Scientist: The target is small ribosomal subunit protein bS6 from Aneurinibacillus aneurinilyticus.

Target sequence: MKCEFRIATCETGSLLVPYIIWGRLDQKEVNSMRKYEVMYILRPDLQEEATKANVERFSNVITEDGGEMEKVTEMGKKRLAYEIDDHREGFYVLMNFQSEPQAVNEMERLMKISDDVIRYLVVREDEK

Starting nanobody, numbered sequentially along the chain: EVQLVESGGGLVQAGGSLRLSCVASGIIDEISILAWYRQPPGNERDWVATIILSLKEYADSVKGRFTVSRDNAKNTLYLQMNSLEPEDTATYYCWDSETDIWGQGTLVTVSS

Predicted starting complex, target first:
Amino acid sequence: MKCEFRIATCETGSLLVPYIIWGRLDQKEVNSMRKYEVMYILRPDLQEEATKANVERFSNVITEDGGEMEKVTEMGKKRLAYEIDDHREGFYVLMNFQSEPQAVNEMERLMKISDDVIRYLVVREDEK
Amino acid sequence: EVQLVESGGGLVQAGGSLRLSCVASGIIDEISILAWYRQPPGNERDWVATIILSLKEYADSVKGRFTVSRDNAKNTLYLQMNSLEPEDTATYYCWDSETDIWGQGTLVTVSS
């Protein structure tokens, strides 16, 4: 290669954004924090203590990774539009927060392996 | 009592689009789960899409083709159906989780 200013290709493997070579750094670093709305559904047969523990657990995943929790709403037990794992009801929790995507990825990982979470949905509010 | 009225159904060629509306005559709680179902001729009613606040969920058979939305000011639930196929032929119903009320349905026929 005749030009060493192709440093960006070493970092990403795909140089759709020539951010370092031409001083376009602001496109790579600007939007690490995103606004999210997450809804998850807990099993309806959990005791109150277990429900509260799950709410605290998933909130902490976001805040401990540097996220900023804006609101946590325990919407309560509601009928499901369709049956999930033989449940016709679920305990709905809504979280509104700002975080980097990595916190959401970890939250999703923990929700997927949890025996208490029967469904979750993630929406990034600034891309609706 | 709350009533739900669907509209916007009709006959459309395969590949076409329709937008269904569901207007509620009473107050629908903004945290209510609202959903669309469809009943193909001679079959049971199947779930199509759900909306709660800004969160949306779709059956696999319609994902990418259908979009659910709501207008709280008009107390109306919408279903935008694109790339329609003959197997989308059904009577479409809206449903409200809090009241467990169904509309009368609107017929969609997709011709090949």

Colleague: The structures and the direction of every binding change come from computation, with no measurement to confirm them.

Scientist: What happens when the binder takes Ile31→Leu in CDR1 together with Leu55→Ile in CDR2?

Colleague: Predicted binding is improved, and this variant becomes the running best. Leu31 keeps the contact with target Met75 and adds a backbone hydrogen bond to Lys78. Ile55 still lies against target Glu37, Met39, Leu121 and Val123 and also reaches Leu94, while binder Glu57 loses its packing against target Arg119. The substitutions arrive together, so neither can take the credit alone.

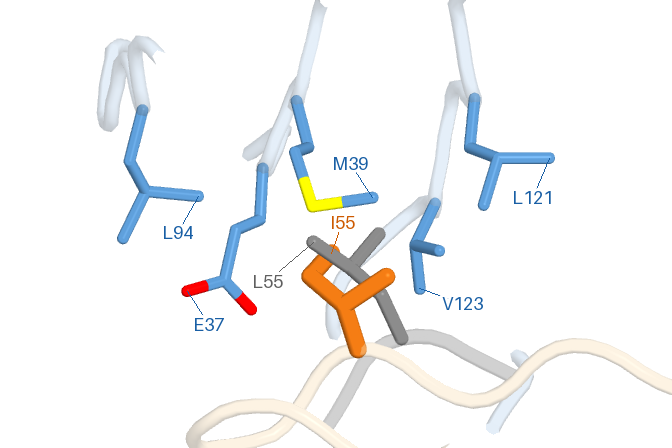
Leu55→Ile beside target Glu37, Met39, Leu94, Leu121 and Val123, with the old side chain gray, the new one orange and target residues blue. The close-ups each come from a single predicted structure, whose polar contacts are dashed; the description keeps to bonds found in a majority of the models.

Scientist: And Leu53→Lys, in CDR2?

Colleague: Computed binding goes up sharply, so Lys53 is carried forward. The leucine only grazes target Met75 and Leu94, whereas lysine rests against Glu37 and Leu94 and forms a salt bridge with Glu37. Binder Ser54 and Ser97 gain hydrogen bonds to target Glu37 and Arg79, and Ile33 gains a contact with Met75 as Leu31 loses one. The likely benefit is a positive charge placed beside an acidic side chain.

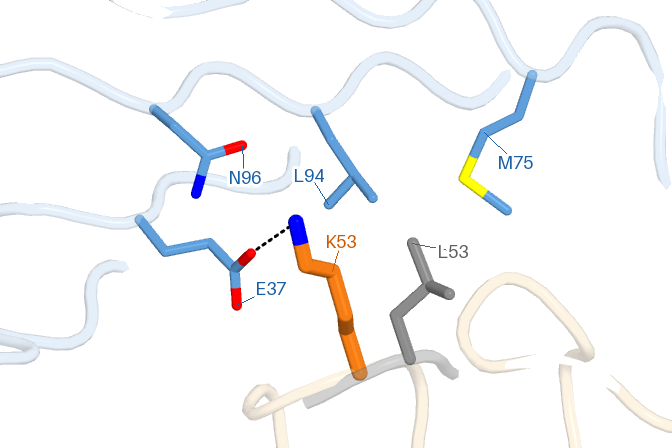
Leu53→Lys with target Glu37, Met75, Leu94 and Asn96.

Scientist: What about Glu98→Ile, in CDR3?

Colleague: It underperforms the running best by a wide margin in silico. Glu98 forms a salt bridge with target Lys78, which the uncharged isoleucine hardly reaches. Binder Ser97 also loses a hydrogen bond to target Arg79, and Asp100 stops packing against it. This basic stretch of the target seems to need an acidic partner.

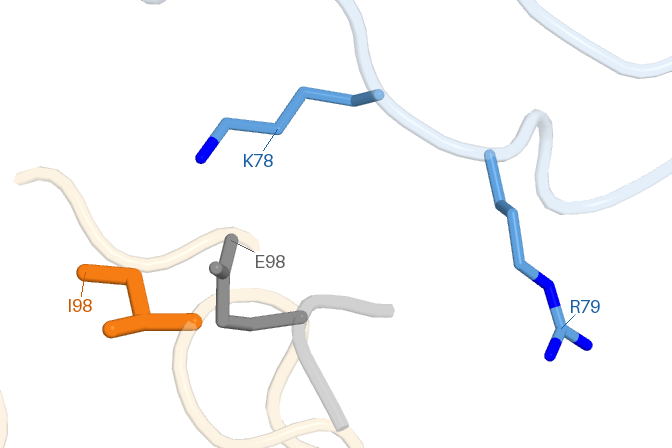
Glu98→Ile with target Lys78 and Arg79.

Scientist: Suppose the charge in CDR2 is reversed, with Lys53→Glu?

Colleague: Predicted binding is greatly reduced. The salt bridge to target Glu37 disappears, and the glutamate merely brushes Leu94. The contacts that binder Ile33, Ser54 and Ser97 gained alongside Lys53 go too. Repulsion between the two carboxylates is a plausible cause, and the lysine stays.

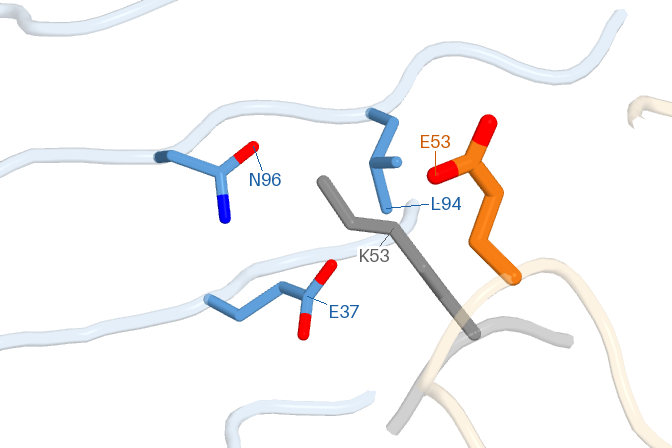
Lys53→Glu with target Glu37, Leu94 and Asn96.

Scientist: How does Thr99→Ala in CDR3 fare?

Colleague: Computed binding goes down, so Thr99 is kept. Neither side chain touches the target consistently, so direct contacts don't explain it. Binder Ser97 does lose a hydrogen bond to the backbone of target Arg79, which hints that threonine helps hold the loop in shape.

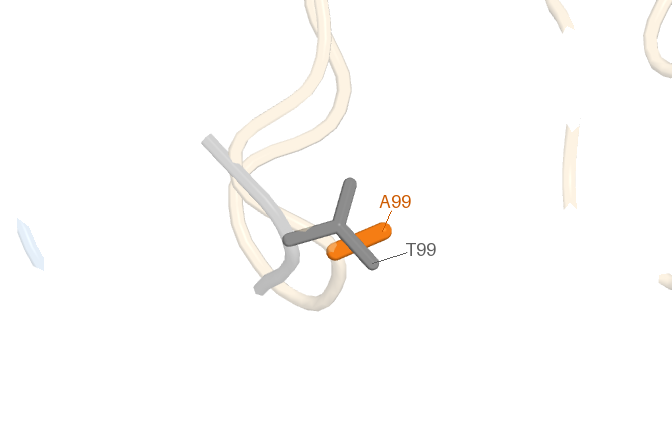
Thr99→Ala, with no target residue near enough to be drawn.

Scientist: What does Ser54→His do in CDR2?

Colleague: Predicted binding is essentially unchanged, and the running best keeps its serine. Both residues hydrogen-bond to target Glu37 through backbone and side chain. Histidine also leans on Glu37, but the extra bulk apparently adds little once those bonds are in place.

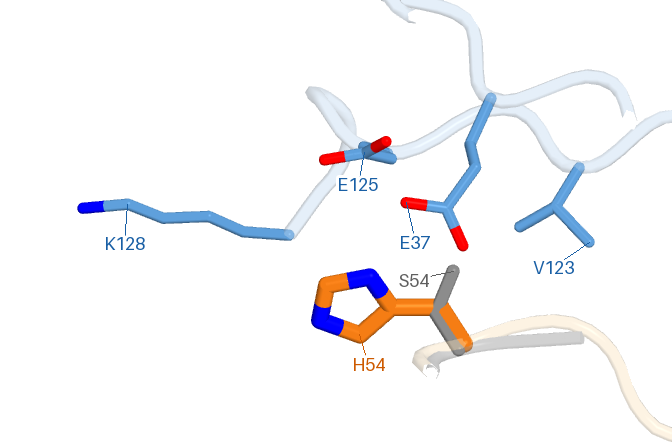
Ser54→His with target Glu37, Val123, Glu125 and Lys128.

Scientist: And Glu57→Leu, further along CDR2?

Colleague: That variant falls far below the running best in silico. Glu57 makes a salt bridge with target Arg119 and a hydrogen bond to Tyr82, and it lies against Tyr82 and Leu121. Leucine retains only the Leu121 contact. Binder Thr50 picks up target Ala81, but Ile33 and Ser97 each lose a contact. A hydrocarbon side chain probably cannot make up for the missing carboxylate.

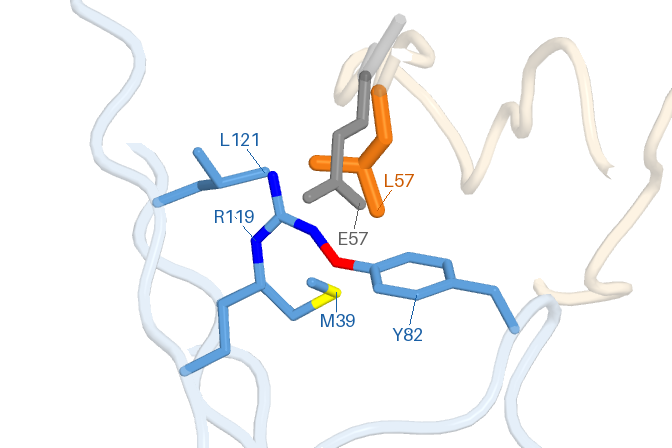
Glu57→Leu with target Met39, Tyr82, Arg119 and Leu121.

Scientist: What about Glu57→Asp?

Colleague: Computed binding stays about level, so Glu57 remains. Aspartate is one carbon shorter and no longer packs against target Tyr82, yet it keeps the hydrogen bond to Tyr82, the salt bridge with Arg119 and the contact with Leu121. Set beside the leucine result, this suggests that the acidic group matters more than the length.

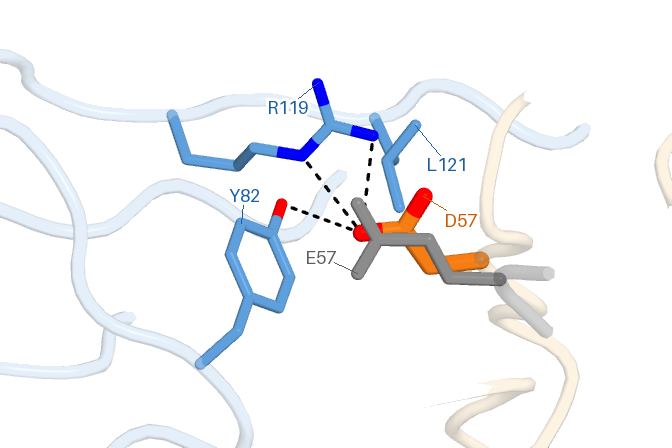
Glu57→Asp with target Tyr82, Arg119 and Leu121.

Scientist: How does Lys53→Tyr compare?

Colleague: Predicted binding is reduced substantially, and the lysine stays. Tyrosine covers target Glu37 and Leu94 as lysine does, but it cannot form the salt bridge. Binder Ile33, Ser54 and Ile55 lose contacts with target Met75, Glu37 and Val123, respectively. With leucine, glutamate and tyrosine all behind lysine, positive charge looks like the deciding feature.

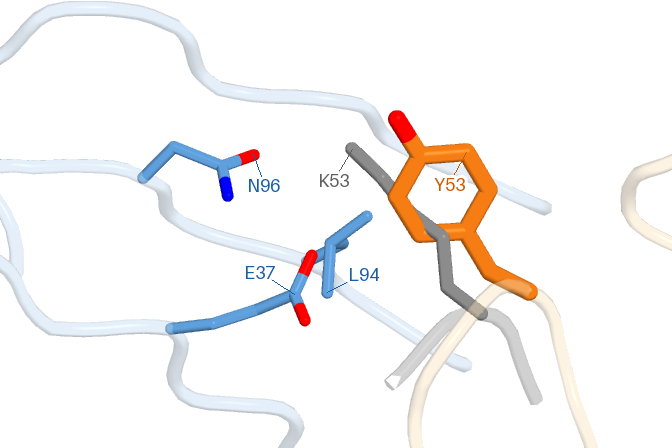
Lys53→Tyr with target Glu37, Leu94 and Asn96.

Scientist: What comes of Ile33→Val, in CDR1?

Colleague: It underperforms in silico and is not kept. Ile33 nestles against target Met75, Lys78 and Tyr92. Valine, with one carbon fewer, holds on to Lys78 and Tyr92 but loses Met75. That extra reach seems to be needed to fill this hydrophobic spot.

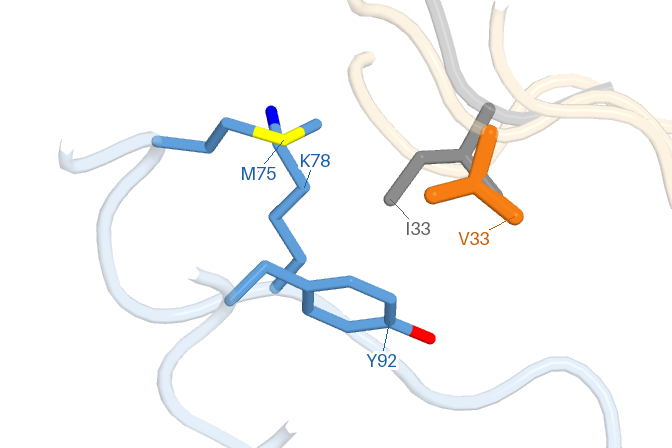
Ile33→Val with target Met75, Lys78 and Tyr92.

Scientist: And Ser97→Asn, in CDR3?

Colleague: Computed binding goes up, and Asn97 joins the running best. Serine and asparagine make the same kinds of hydrogen bond to target Arg79, one from the binder's backbone and one from the side chain to the target's backbone. The amide may offer better geometry, but the contacts themselves don't account for the gain.

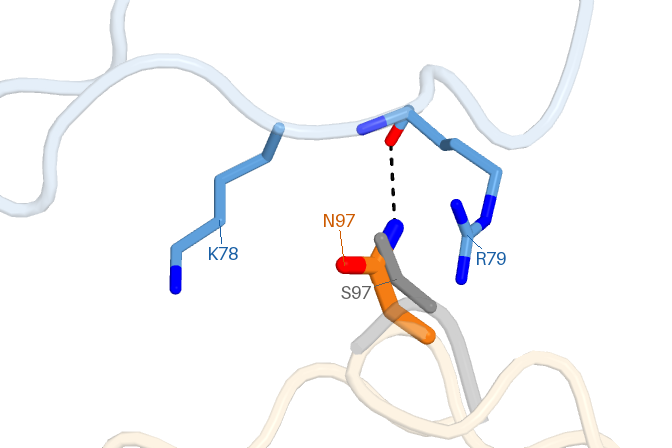
Ser97→Asn with target Lys78 and Arg79.

Scientist: What happens with Ile52→Pro and Lys56→Ala together, both in CDR2?

Colleague: Predicted binding is heavily reduced, and neither is kept. Beforehand, Ile52 lies against target Tyr92 and Lys56 only skims Leu121. The variant cannot be placed reliably on the target, so there are no new contacts to interpret. Proline restricts the backbone and lacks an amide hydrogen, which might distort CDR2, but its effect cannot be separated from the alanine's.

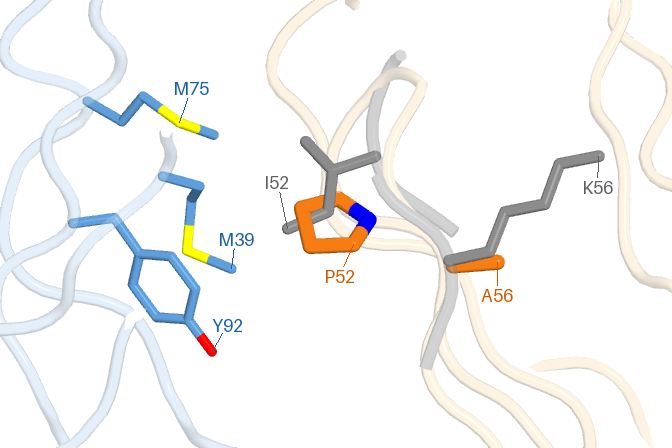
Ile52→Pro and Lys56→Ala, with target Met39, Met75 and Tyr92.

Scientist: What about Leu31→Pro, in CDR1?

Colleague: This variant outperforms the running best in silico and replaces it. By this stage Leu31 makes only glancing contact with target Thr73, Met75 and Leu94. Proline settles against all three, and binder Ile52 gains a contact with Leu94. The compact ring probably fits this strand surface more closely and may also stiffen the loop.

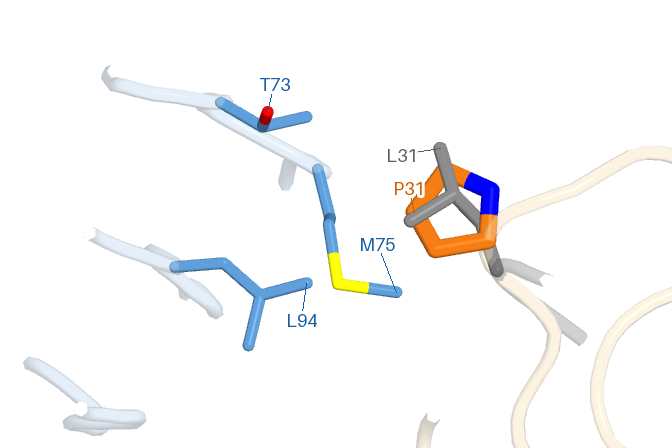
Leu31→Pro with target Thr73, Met75 and Leu94.

Scientist: How does Asp100→Tyr in CDR3 turn out?

Colleague: Computed binding goes down steeply, so Asp100 stays. The aspartate sits against target Arg79 and forms a salt bridge with it, while tyrosine finds no lasting contact. Binder Trp95 also loses its packing on target Arg79 and Ala81, and framework Tyr37 its packing on Ala81. The charge pair may help seat this whole side of the interface.

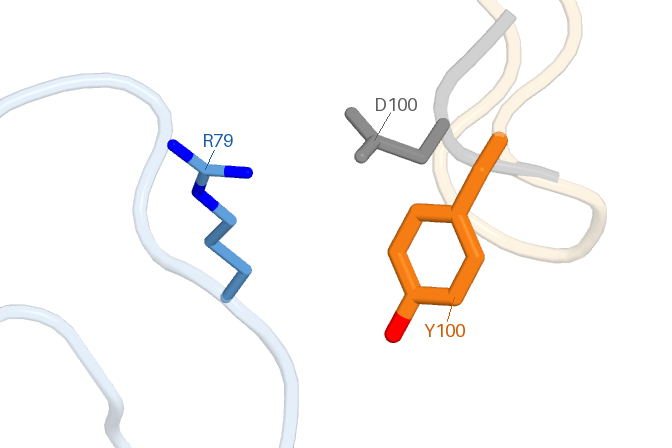
Asp100→Tyr with target Arg79.

Scientist: And Ile55→Leu, which restores the starting residue in CDR2?

Colleague: Predicted binding shows no real change, and Ile55 is retained. Both isomers lie against target Glu37, Val38, Met39, Leu121 and Val123. Leucine adds Val122, while binder Trp95 loses its contact with target Arg79. This largely hydrophobic patch appears to accept either shape. That hints that position 31 drove the gain in the first variant, though the surrounding residues have changed since.

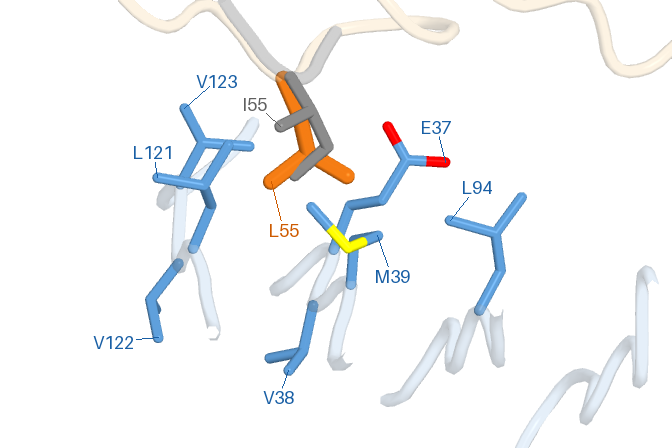
Ile55→Leu with target Glu37, Val38, Met39, Leu94, Leu121, Val122 and Val123.

Scientist: What about Ser54→Gly in CDR2 combined with Asn97→Phe in CDR3?

Colleague: The pair underperforms badly in silico, and the running best stands. Ser54 hydrogen-bonds to target Glu37 and Asn97 to Arg79, but the variant has no dependable modelled position on the target. Neither glycine nor phenylalanine can make those side-chain hydrogen bonds. Glycine may also loosen its loop and phenylalanine may crowd its site, though the blame cannot be assigned to either.

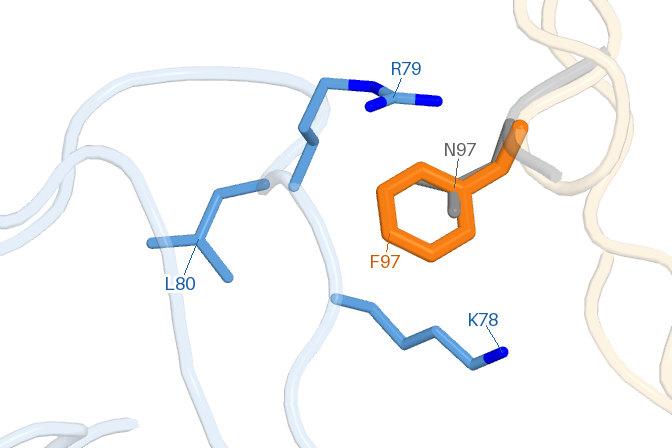
Asn97→Phe with target Lys78, Arg79 and Leu80, the variant overlaid on the earlier design's pose.

Scientist: How does Ile52→Tyr do, in CDR2?

Colleague: Predicted binding is reduced by a large margin, so isoleucine stays. Ile52 touches target Met75, Tyr92 and Leu94. Tyrosine loses Tyr92, and binder Pro31 loses its contacts with Thr73, Met75 and Leu94. The larger ring seems to push CDR1 away from a surface the two loops share.

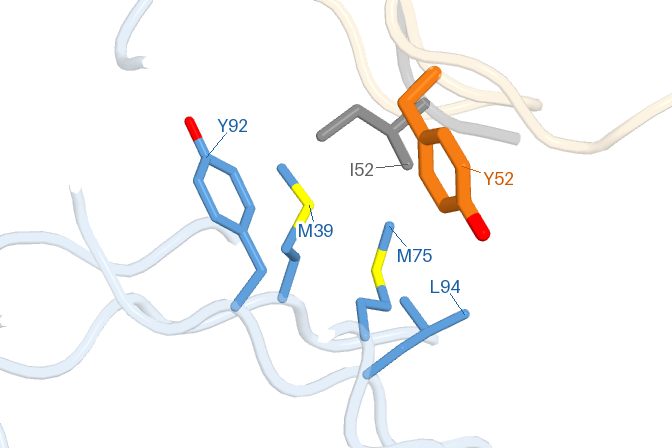
Ile52→Tyr with target Met39, Met75, Tyr92 and Leu94.

Scientist: And Asp100→Trp, in CDR3?

Colleague: Computed binding goes down markedly, and the aspartate is kept. Tryptophan does lie against target Arg79, but the salt bridge is gone and binder Trp95 loses its own contact with that arginine. Taken with the tyrosine result, this suggests that an aromatic ring is a poor replacement for the negative charge.

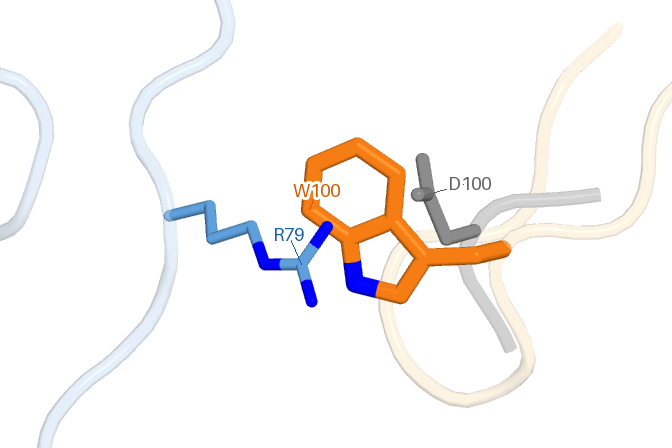
Asp100→Trp with target Arg79.

Scientist: Which design is best overall?

Colleague: The one carrying Ile31→Pro, Leu53→Lys, Leu55→Ile and Ser97→Asn relative to the start. Its predicted binding is greatly improved, and its interface is modelled with confidence.

Final sequence: EVQLVESGGGLVQAGGSLRLSCVASGIIDEPSILAWYRQPPGNERDWVATIIKSIKEYADSVKGRFTVSRDNAKNTLYLQMNSLEPEDTATYYCWDNETDIWGQGTLVTVSS

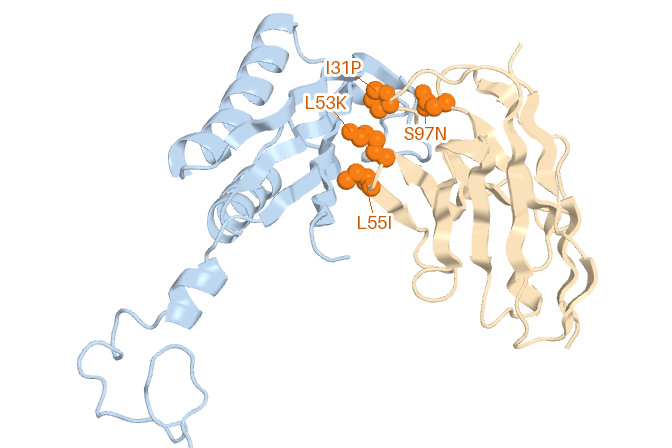
The whole final complex, with the target pale blue, the binder pale orange and the side chains that differ from the start as orange spheres.

Scientist: So what does this target want from a binder?

Colleague: The predictions favor matched charges around a closely fitted hydrophobic center. That means lysine at binder position 53 for target Glu37, glutamate or aspartate at 57 for Arg119 and Tyr82, and Glu98 and Asp100 for Lys78 and Arg79.

Over target Thr73, Met75, Tyr92 and Leu94, they favor binder Pro31, Ile33 and Ile52, with either isoleucine or leucine at 55 against Met39, Leu121 and Val123. Hydrogen bonds come from serine or histidine at 54 and preferably asparagine at 97, and Thr99 appears to support CDR3. Binder Tyr37, Trp47 and Trp95 cover the target's Arg79 to Tyr82 stretch, although no variant changes them.

They argue against replacing the charged partners with aliphatic or aromatic residues, putting an acid at 53, shortening Ile33, trimming Thr99 to alanine or placing a bulky ring at 52. Pro52 with Ala56 and Gly54 with Phe97 are also disfavored, though the evidence covers them only as pairs.